The target is NADH dehydrogenase from Mesorhizobium, possibly a single domain of it. The site comprises its N-terminal stretch, a nearby strand with the loop that follows, and flanking helices.

Target sequence: MPEAVEADILDASSIGSAIAGSEAIVNAVSLYVEQGVQTFERVHVKAAADLAAAARDGKVNQFIHISGIGSDPKSESNYIGARGRGEVAVESTFPGAFIVRPAVMTGPDDAFLTTIVSLIRLLPVYPVFGNGGTRLQPVYVEDVAEAVSVLIDRRNHRGSSIFEFGGPRIYTYNELLREIARQLHTNIKLMPVPFAVWNALAGVAELLPVAPITRNQVDLMRHDNVAAIDVPGLKELDIEPRDIDEVIRLIEQRA

Starting 64-residue minibinder: MKEIEIPVSGSNAIVAVKIDDKKYAVAYFNSNIDETVTLKLKLKGGKSLEIEQKKDGKLIIRIF

Structure prediction before any mutation:
């Protein structure tokens, strides 16, 4: 029977004994909405550094840090900035760590595609962020998982320590919505809605116990989410990325 | 397949699992988002580790 040990990522003293001697550690910590002591700085920077230090001191053989495309330590966005500083802290603390930056991840249980599918079926007119021109490169979550599994076993660090994982196709938001609608055999009409209106709606929605939309989500849609051409990705790991058609098929099979 | 259920509280967790004399650790964080989250790893020897966070905060660990 497998044994599992729980430790609190925000309590550095609890981490060391939990992870010491591990073959690998994967930091999949993700926080999108700050609440109380759970801040972007504490979770994405401090906790990531503490985990990396504990892994180094515990002689862990491999560290995989899951970040996100667009992470930038100098960003004025609290979220994007914290993600970027977390990457720097991990790199400086655990030599040989891999930093992986997936694009928006898709899967049959995801919040991204399943929400879009539901809204396309519900709404006669689909409101889009701005002019719908933001570029996305949706990546299938199973392809990301396979990439992490490859990196866990990698012993040759001659290449990049940073990977960006995008799916096989770059879509504008409008193109993505129309392609999803086409595969669902549904017609949709797209209505551009200025980001200022979305920010106002998100500000009101954040007063609810469970906000249906947040200002951070709106801000993320201002910027392209596309893997950089000069950063190695799934193909450099001998993984052929799957498109959204695979995920839509799985969603429909579950329906 | 073996399955373990772990109640998770607060701002944790780190999960360390021993498989065939090797230990693997995964750090995840309860985001307060009401959704199911799954992480899968393929390991040497043909075994797979699946970690699923349920909407109620419980953690399900599966080994295939």
């Amino acid at each position: 029977m497998p044994e599992a040990v729980e430790a609190d990522i925000l309590d550095a003293s609890s981490i060391g004994s939990a992870i010491a001697g591990s073959e690998a550690i994967v930091n999949a910590v993700s926080l999108y909405v700050e609440q109380g002591v759970q801040t972007f700085e504490r979770v994405h920077v401090k906790a990531a550094a503490d985990l990396a230090a504990a892994a180094r001191d515990g002689k862990v053989n491999q560290f995989i840090h899951i970040s996100g495309i667009g992470s930038d330590p100098k960003s004025e966005s609290n979220y994007i900035g914290a993600r970027g500083r977390g990457e720097v802290a991990v790199e400086s603390t655990f030599p040989g760590a891999f930093i992986v930056r997936p694009a928006v991840m898709t899967g049959p249980d995801d919040a991204f595609l399943t929400t879009i599918v539901s809204l396309i079926r519900l709404l006669p007119v689909y409101p889009v962020f701005g002019n719908g021109g933001t570029r996305l490169q949706p990546v299938y979550v199973e392809d990301v998982a396979e990439a992490v599994s490859v990196l866990i076993d990698r012993r040759n660090h001659r290449g990049s320590s940073i990977f960006e994982f995008g799916g096989p196709r770059i879509y504008t938001y409008n193109e993505l919505l129309r392609e999803i609608a086409r595969q669902l055999h549904t017609n949709i009409k797209l209505m551009p809605v200025p980001f200022a209106v979305w920010n106002a709606l998100a500000g009101v929605a954040e007063l609810l116990p469970v906000a249906p939309i947040t200002r951070n989500q709106v801000d993320l849609m201002r910027h392209d989410n596309v893997a950089a051409i000069d950063v190695p990705g799934l193909k450099e790991l001998d993984i052929e990325p799957r498109d959204i058609d695979e995920v839509i098929r799985l969603i429909e099979q579950r329906a | 397949m073996k399955e373990i259920e772990i109640p998770v509280s607060g701002s944790n967790a780190i999960v360390a699992v021993k498989i065939d004399d090797k230990k693997y650790a995964v750090a995840y964080f309860n985001s307060n988002i009401d959704e199911t989250v799954t992480l899968k790893l393929k390991l040497k020897g043909g075994k797979s580790l699946e970690i699923e966070q349920k909407k109620d905060g419980k953690l399900i660990i599966r080994i295939f």

At the start, the binder's third strand pairs with the target backbone from Glu23 to Val29, while its fourth strand meets the target from Glu142 to Asp153. Nothing here was measured: all structures and outcomes are computed predictions.

Q: What does A16L + L41Y do to the starting design?

A: Predicted affinity is lower. Binder Leu41 had rested against target Val26, Val148 and Ile152, while binder Ala16 only grazed the target. Larger side chains may crowd these spots, but the mutant has no reliable pose to show it.

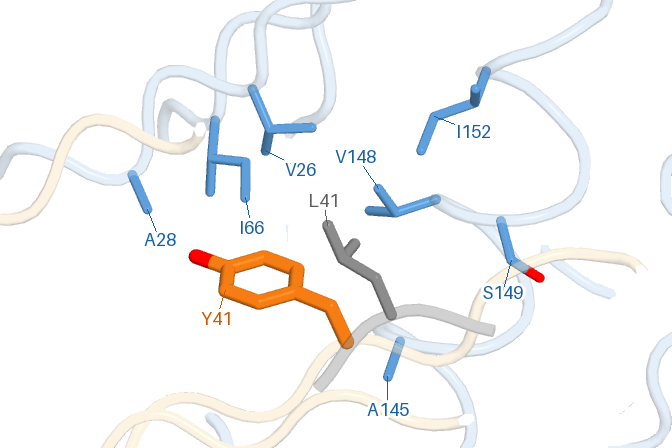
L41Y near target Val26, Val148 and Ile152, with the old side chain gray, the new one orange and target residues blue. These views use one predicted model apiece and draw its polar contacts as dashes; only those that persist from model to model count as bonds in the text.

Q: How does G10S + Y28F fare?

A: It is predicted to bind more tightly and becomes the running best. In the binder loop, Ser10 brushes target Glu6 and Asp8, where glycine had no steady contact, and its neighbours gain hydrogen bonds to target Gln38 and Ile9. On strand 3, binder Phe28 settles against target Ala28, which tyrosine only skimmed. A less flexible loop or the loss of the ring's hydroxyl could be responsible.

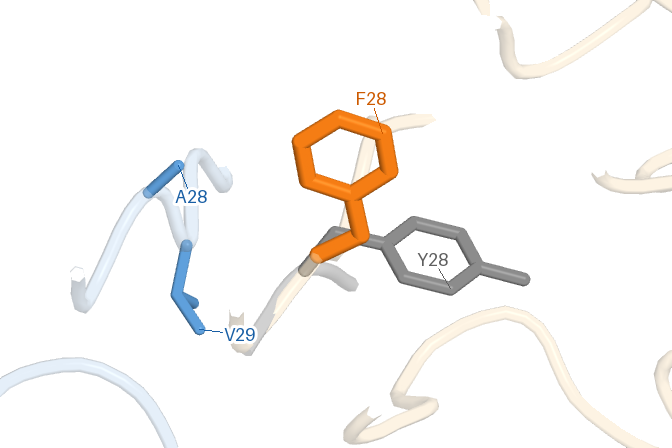
Y28F beside target Ala28 and Val29.

Q: What about I6V + K23Y?

A: This mutant is predicted to bind far more weakly and cannot be placed with confidence. Binder Ile6 had touched target Ala4, and binder Lys23 had hydrogen-bonded to the backbone of target Ala18 and Ala20. Lysine's ammonium group suits carbonyls exposed at a helix end, a role tyrosine probably cannot fill.

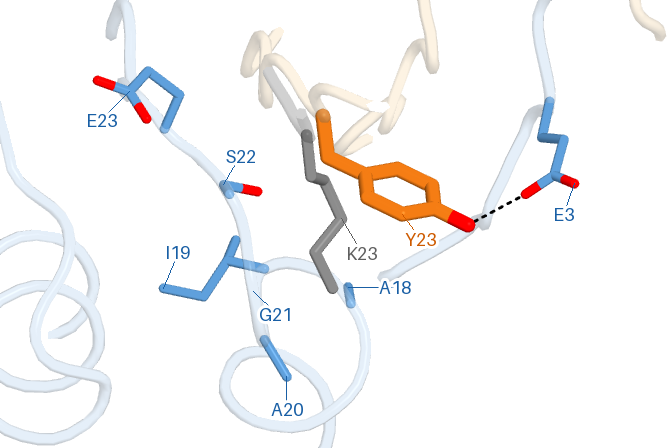
K23Y with target Ala18, Ala20 and Ser22.

Q: What follows from S31P + I63L?

A: The pair is computed to be favorable, and both mutations are carried forward. In the loop after strand 3, binder Pro31 keeps serine's contact with target Leu31 and adds Gln38, perhaps by stiffening the loop. On strand 6, binder Leu63 reaches target Met1 as well as Pro2. Binder Tyr24 also gains target Ile152, although the recently acquired hydrogen bonds of binder Ser11 and Asn12 disappear.

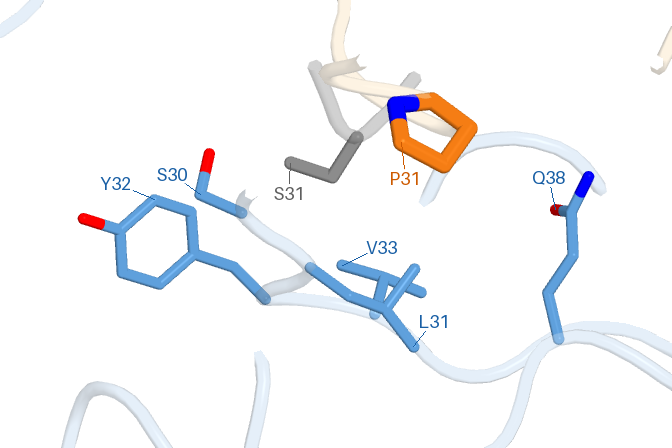
S31P with target Leu31 and Gln38.

Q: How does I6V + A25D compare with the running best?

A: It is expected to reduce affinity. Binder Val6 touches target Ala4 as isoleucine did. Binder Asp25 preserves the strand pairing and adds a hydrogen bond to target Ser22, but puts a charge against hydrophobic target Ile19, which may cost more than the bond returns.

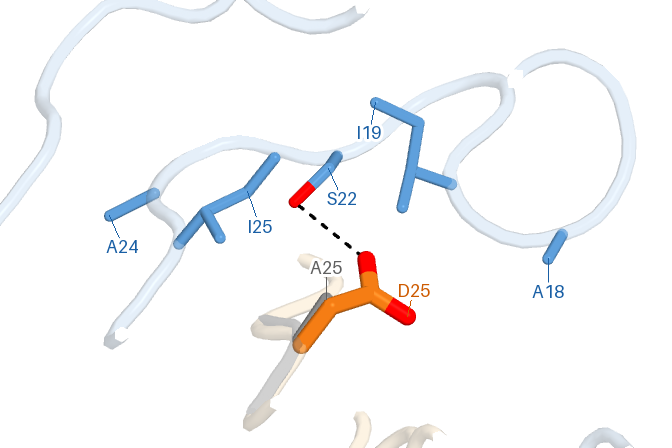
A25D with target Ile19, Ser22 and Ile25.

Q: And S9K + F29G?

A: These mutations are predicted to destabilize the complex. Binder Lys9, at a previously unengaged loop position, hardly reaches target Glu6. Binder Gly29 retains the backbone bond to target Ser30 but lacks the ring that covered Val29. Lost hydrophobic packing and a looser strand are plausible causes.

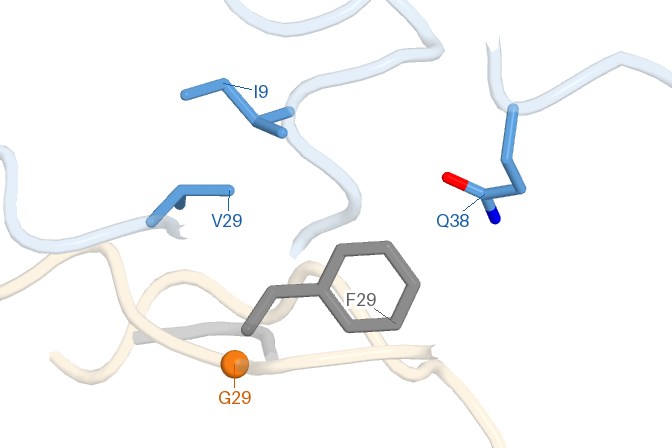
F29G with target Ile9, Val29 and Gln38.

Q: What is the effect of V15Y + P31V?

A: Predicted affinity is much lower. On strand 2, binder Tyr15 hydrogen-bonds to target Glu6, whereas valine only grazed Glu3, and binder Val31 keeps proline's partners. These local contacts do not explain the drop, though packing on target Pro2, Ile19 and Ile152 is reduced elsewhere.

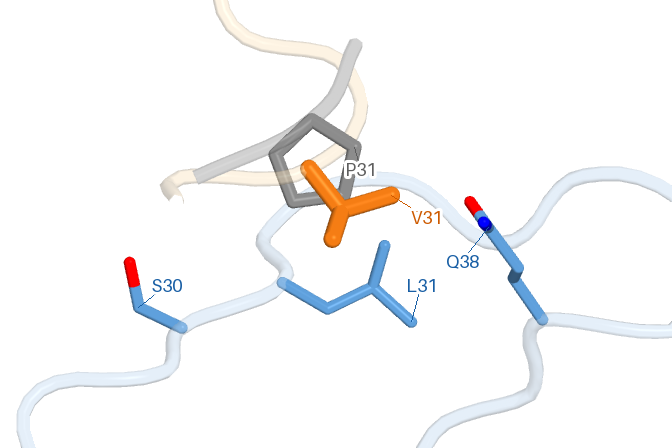
P31V with target Ser30, Leu31 and Gln38.

Q: What happens with K23V + N32K?

A: The mutant is computed to be strongly unfavorable, with no dependable pose. Valine cannot supply the side-chain hydrogen bonds of binder Lys23. Binder Asn32 had bonded from its loop to target Gln38 and the Val33 backbone, an arrangement the longer lysine may not reproduce.

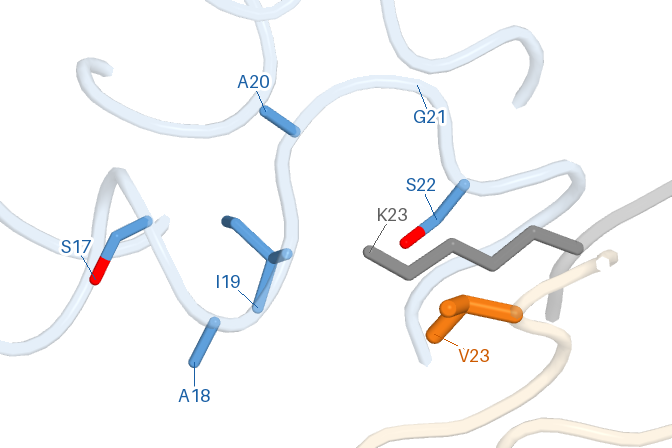
K23V with target Ala18, Ala20 and Ser22.

Q: Where does A16V + P31S lead?

A: It is predicted to bind more weakly. Binder Val16 lacks the backbone bond that alanine makes with target Glu3 in the running best. Binder Ser31 trades packing on target Gln38 for a bond to the Tyr32 backbone, and both its neighbours lose hydrogen bonds, consistent with proline organizing this loop.

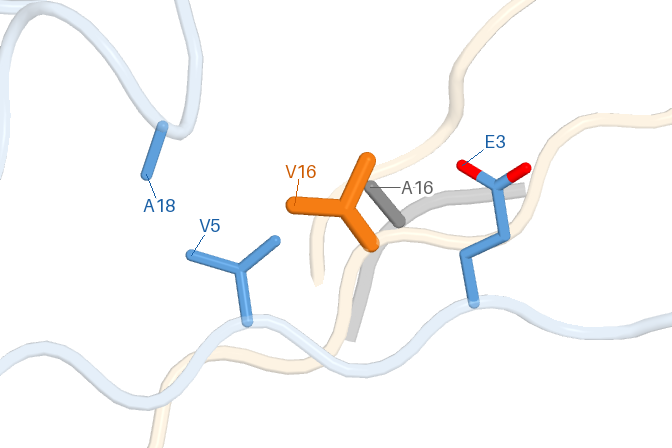
A16V with target Glu3, Val5 and Ala18.

Q: How does A16H + F29V turn out?

A: A large reduction in affinity is expected, and no reliable complex emerges. Histidine may be too bulky where binder Ala16 meets target Glu3, and valine may cover target Val29 less well than binder Phe29 does.

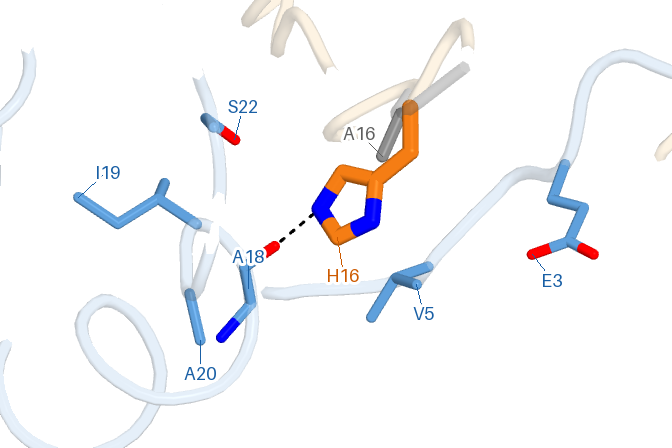
A16H with target Glu3, Val5 and Ala18.

Q: What does I4Y + K23E do?

A: It is predicted to destabilize the complex severely, leaving the binder's placement uncertain. On strand 1, binder Ile4 had lain against target Pro2. Glutamate in place of binder Lys23 would face the target's backbone carbonyls with a negative charge and no side-chain donor, a likely mismatch.

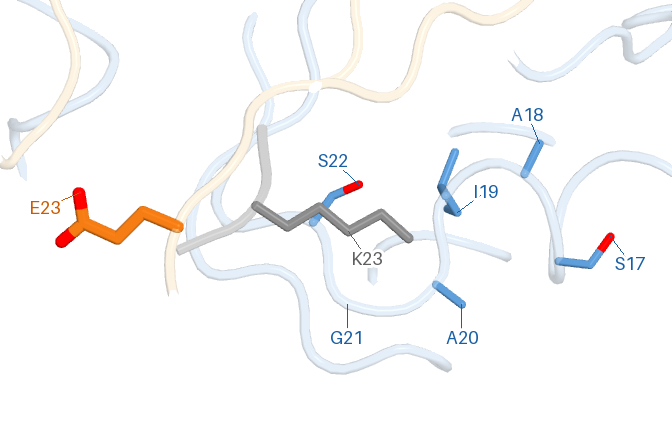
K23E with target Ala18, Ala20 and Ser22.

Q: What comes of I4K + A16P?

A: Predicted affinity is higher, making this the running best. Binder Lys4 only skims target Pro2, while binder Pro16 exchanges the backbone bond to target Glu3 for packing on Val5. Binder Ser10 now hydrogen-bonds to target Asp8, pairs with the Ile9 backbone and touches Leu10. Proline's compact ring may help seat the target's N-terminal stretch, though neither mutation is tested alone.

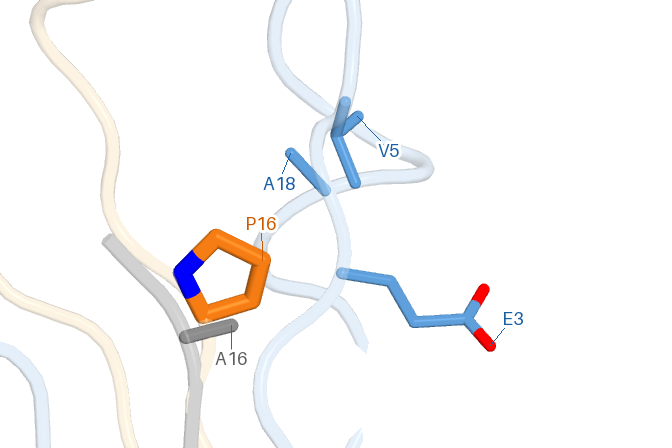
A16P with target Glu3, Val5 and Ala18.

Q: How about N12L + I14M?

A: Much weaker binding is predicted. On strand 2, binder Ile14 had nestled among target Ala7, Ile9 and Ile15, whereas methionine meets Val5 and Ala18. Binder Leu12 covers target Ala7 through Ile9, which asparagine scarcely reached, and binder Ser10 loses its hold. The new contacts appear to displace a more favorable arrangement.

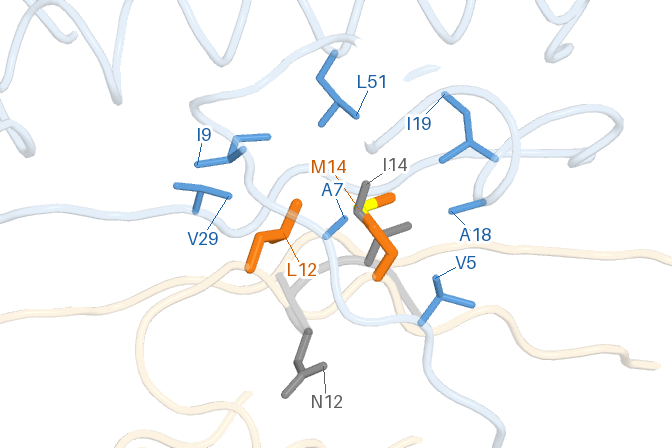
N12L + I14M with target Val5, Ala7, Ile9 and Ala18.

Q: What is the result of S11R + F28M?

A: This pair is computed to be highly unfavorable. Binder Arg11 gives up serine's contact with target Asp8, despite its complementary charge, and binder Ser10 again disengages. Binder Met28 touches target Ala28 and Val29 as lightly as phenylalanine now does, so the disturbed loop seems the likelier cause.

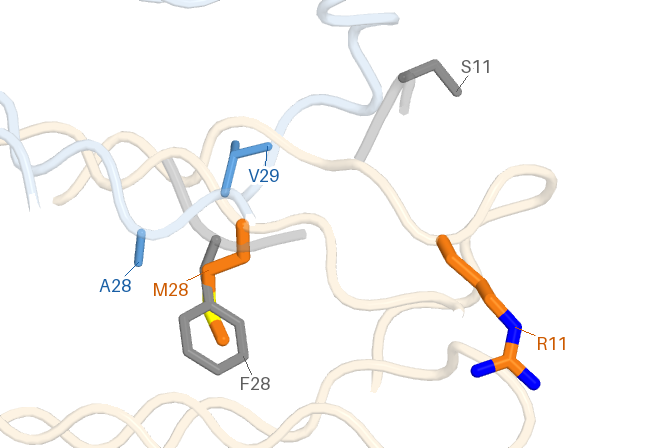
S11R + F28M with target Ala28 and Val29, the old binder laid onto the new pose.

Q: How does K23S + A25V compare?

A: It is expected to reduce affinity sharply. Binder Ser23 keeps the backbone pairing with target Glu23 but loses the bonds to Ala18 and Ala20, presumably for lack of reach. Binder Val25 stays paired and adds contact with target Ile19, while binder Ser10 loses its contacts. Strand pairing alone seems insufficient.

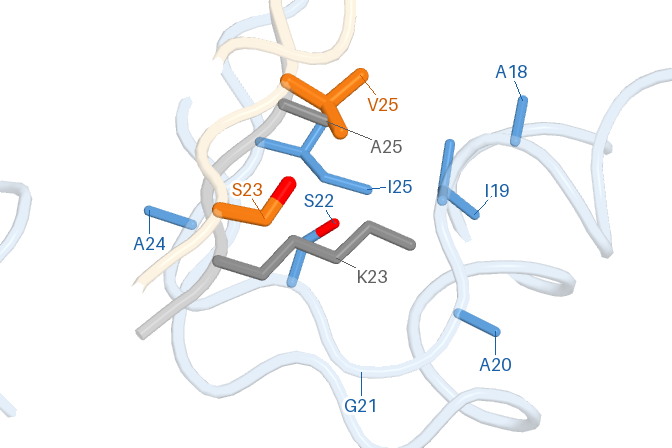
K23S + A25V with target Ala18, Ile19, Ala20 and Ala24.

Q: And K23Q + A25W?

A: Predicted affinity is far lower, and the pose is unresolved. Glutamine can donate hydrogen bonds but lacks the charge and length of binder Lys23. Tryptophan may also obstruct the pairing of binder position 25 with target Ala24 and Val26.

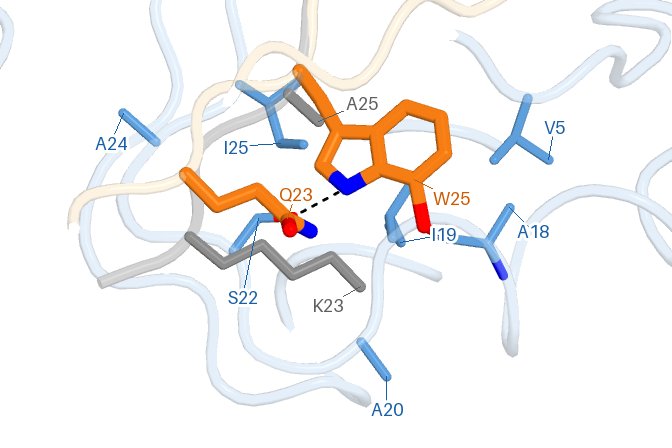
K23Q + A25W with target Ala18, Ile19, Ala20 and Ile25.

The best design overall carries I4K + G10S + A16P + Y28F + S31P + I63L. It has a confidently modelled interface and is predicted to bind far more tightly than the start.

Final sequence: MKEKEIPVSSSNAIVPVKIDDKKYAVAFFNPNIDETVTLKLKLKGGKSLEIEQKKDGKLIIRLF

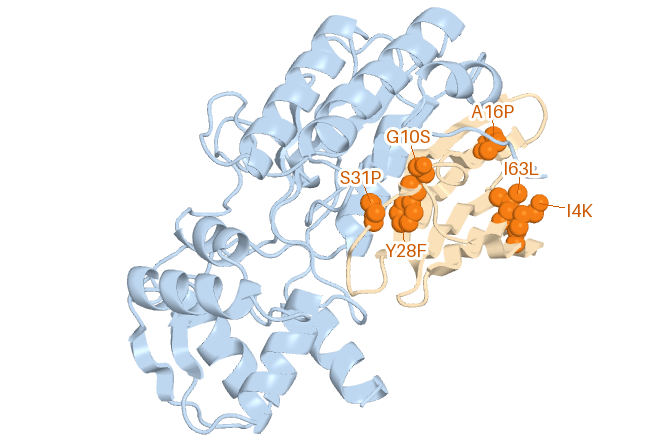
The whole final complex, with the target pale blue, the binder pale orange and side chains that differ from the start as orange spheres.

For this target, the predictions favor a binder strand paired along target Glu23 to Ser30. On that strand they favor lysine at 23 to reach backbone carbonyls, a small alanine at 25, and phenylalanine at 29 to cover target Ile9 and Val29. Hydrophobic binder Ile14 and Leu41 support the strand, and binder Lys40 forms a salt bridge with target Glu142. Around this core, the preferred binder has serines at 10 and 11 beside target Asp8, prolines at 16 and 31, and a hydrogen-bonding asparagine at 32.

Because the mutations come in pairs, each single-position preference is an inference. With that caution, the predictions argue against replacing binder Lys23, adding charge or bulk at 25, shrinking 29, placing large side chains at 16, or disturbing the binder loop that holds target Asp8 to Leu10.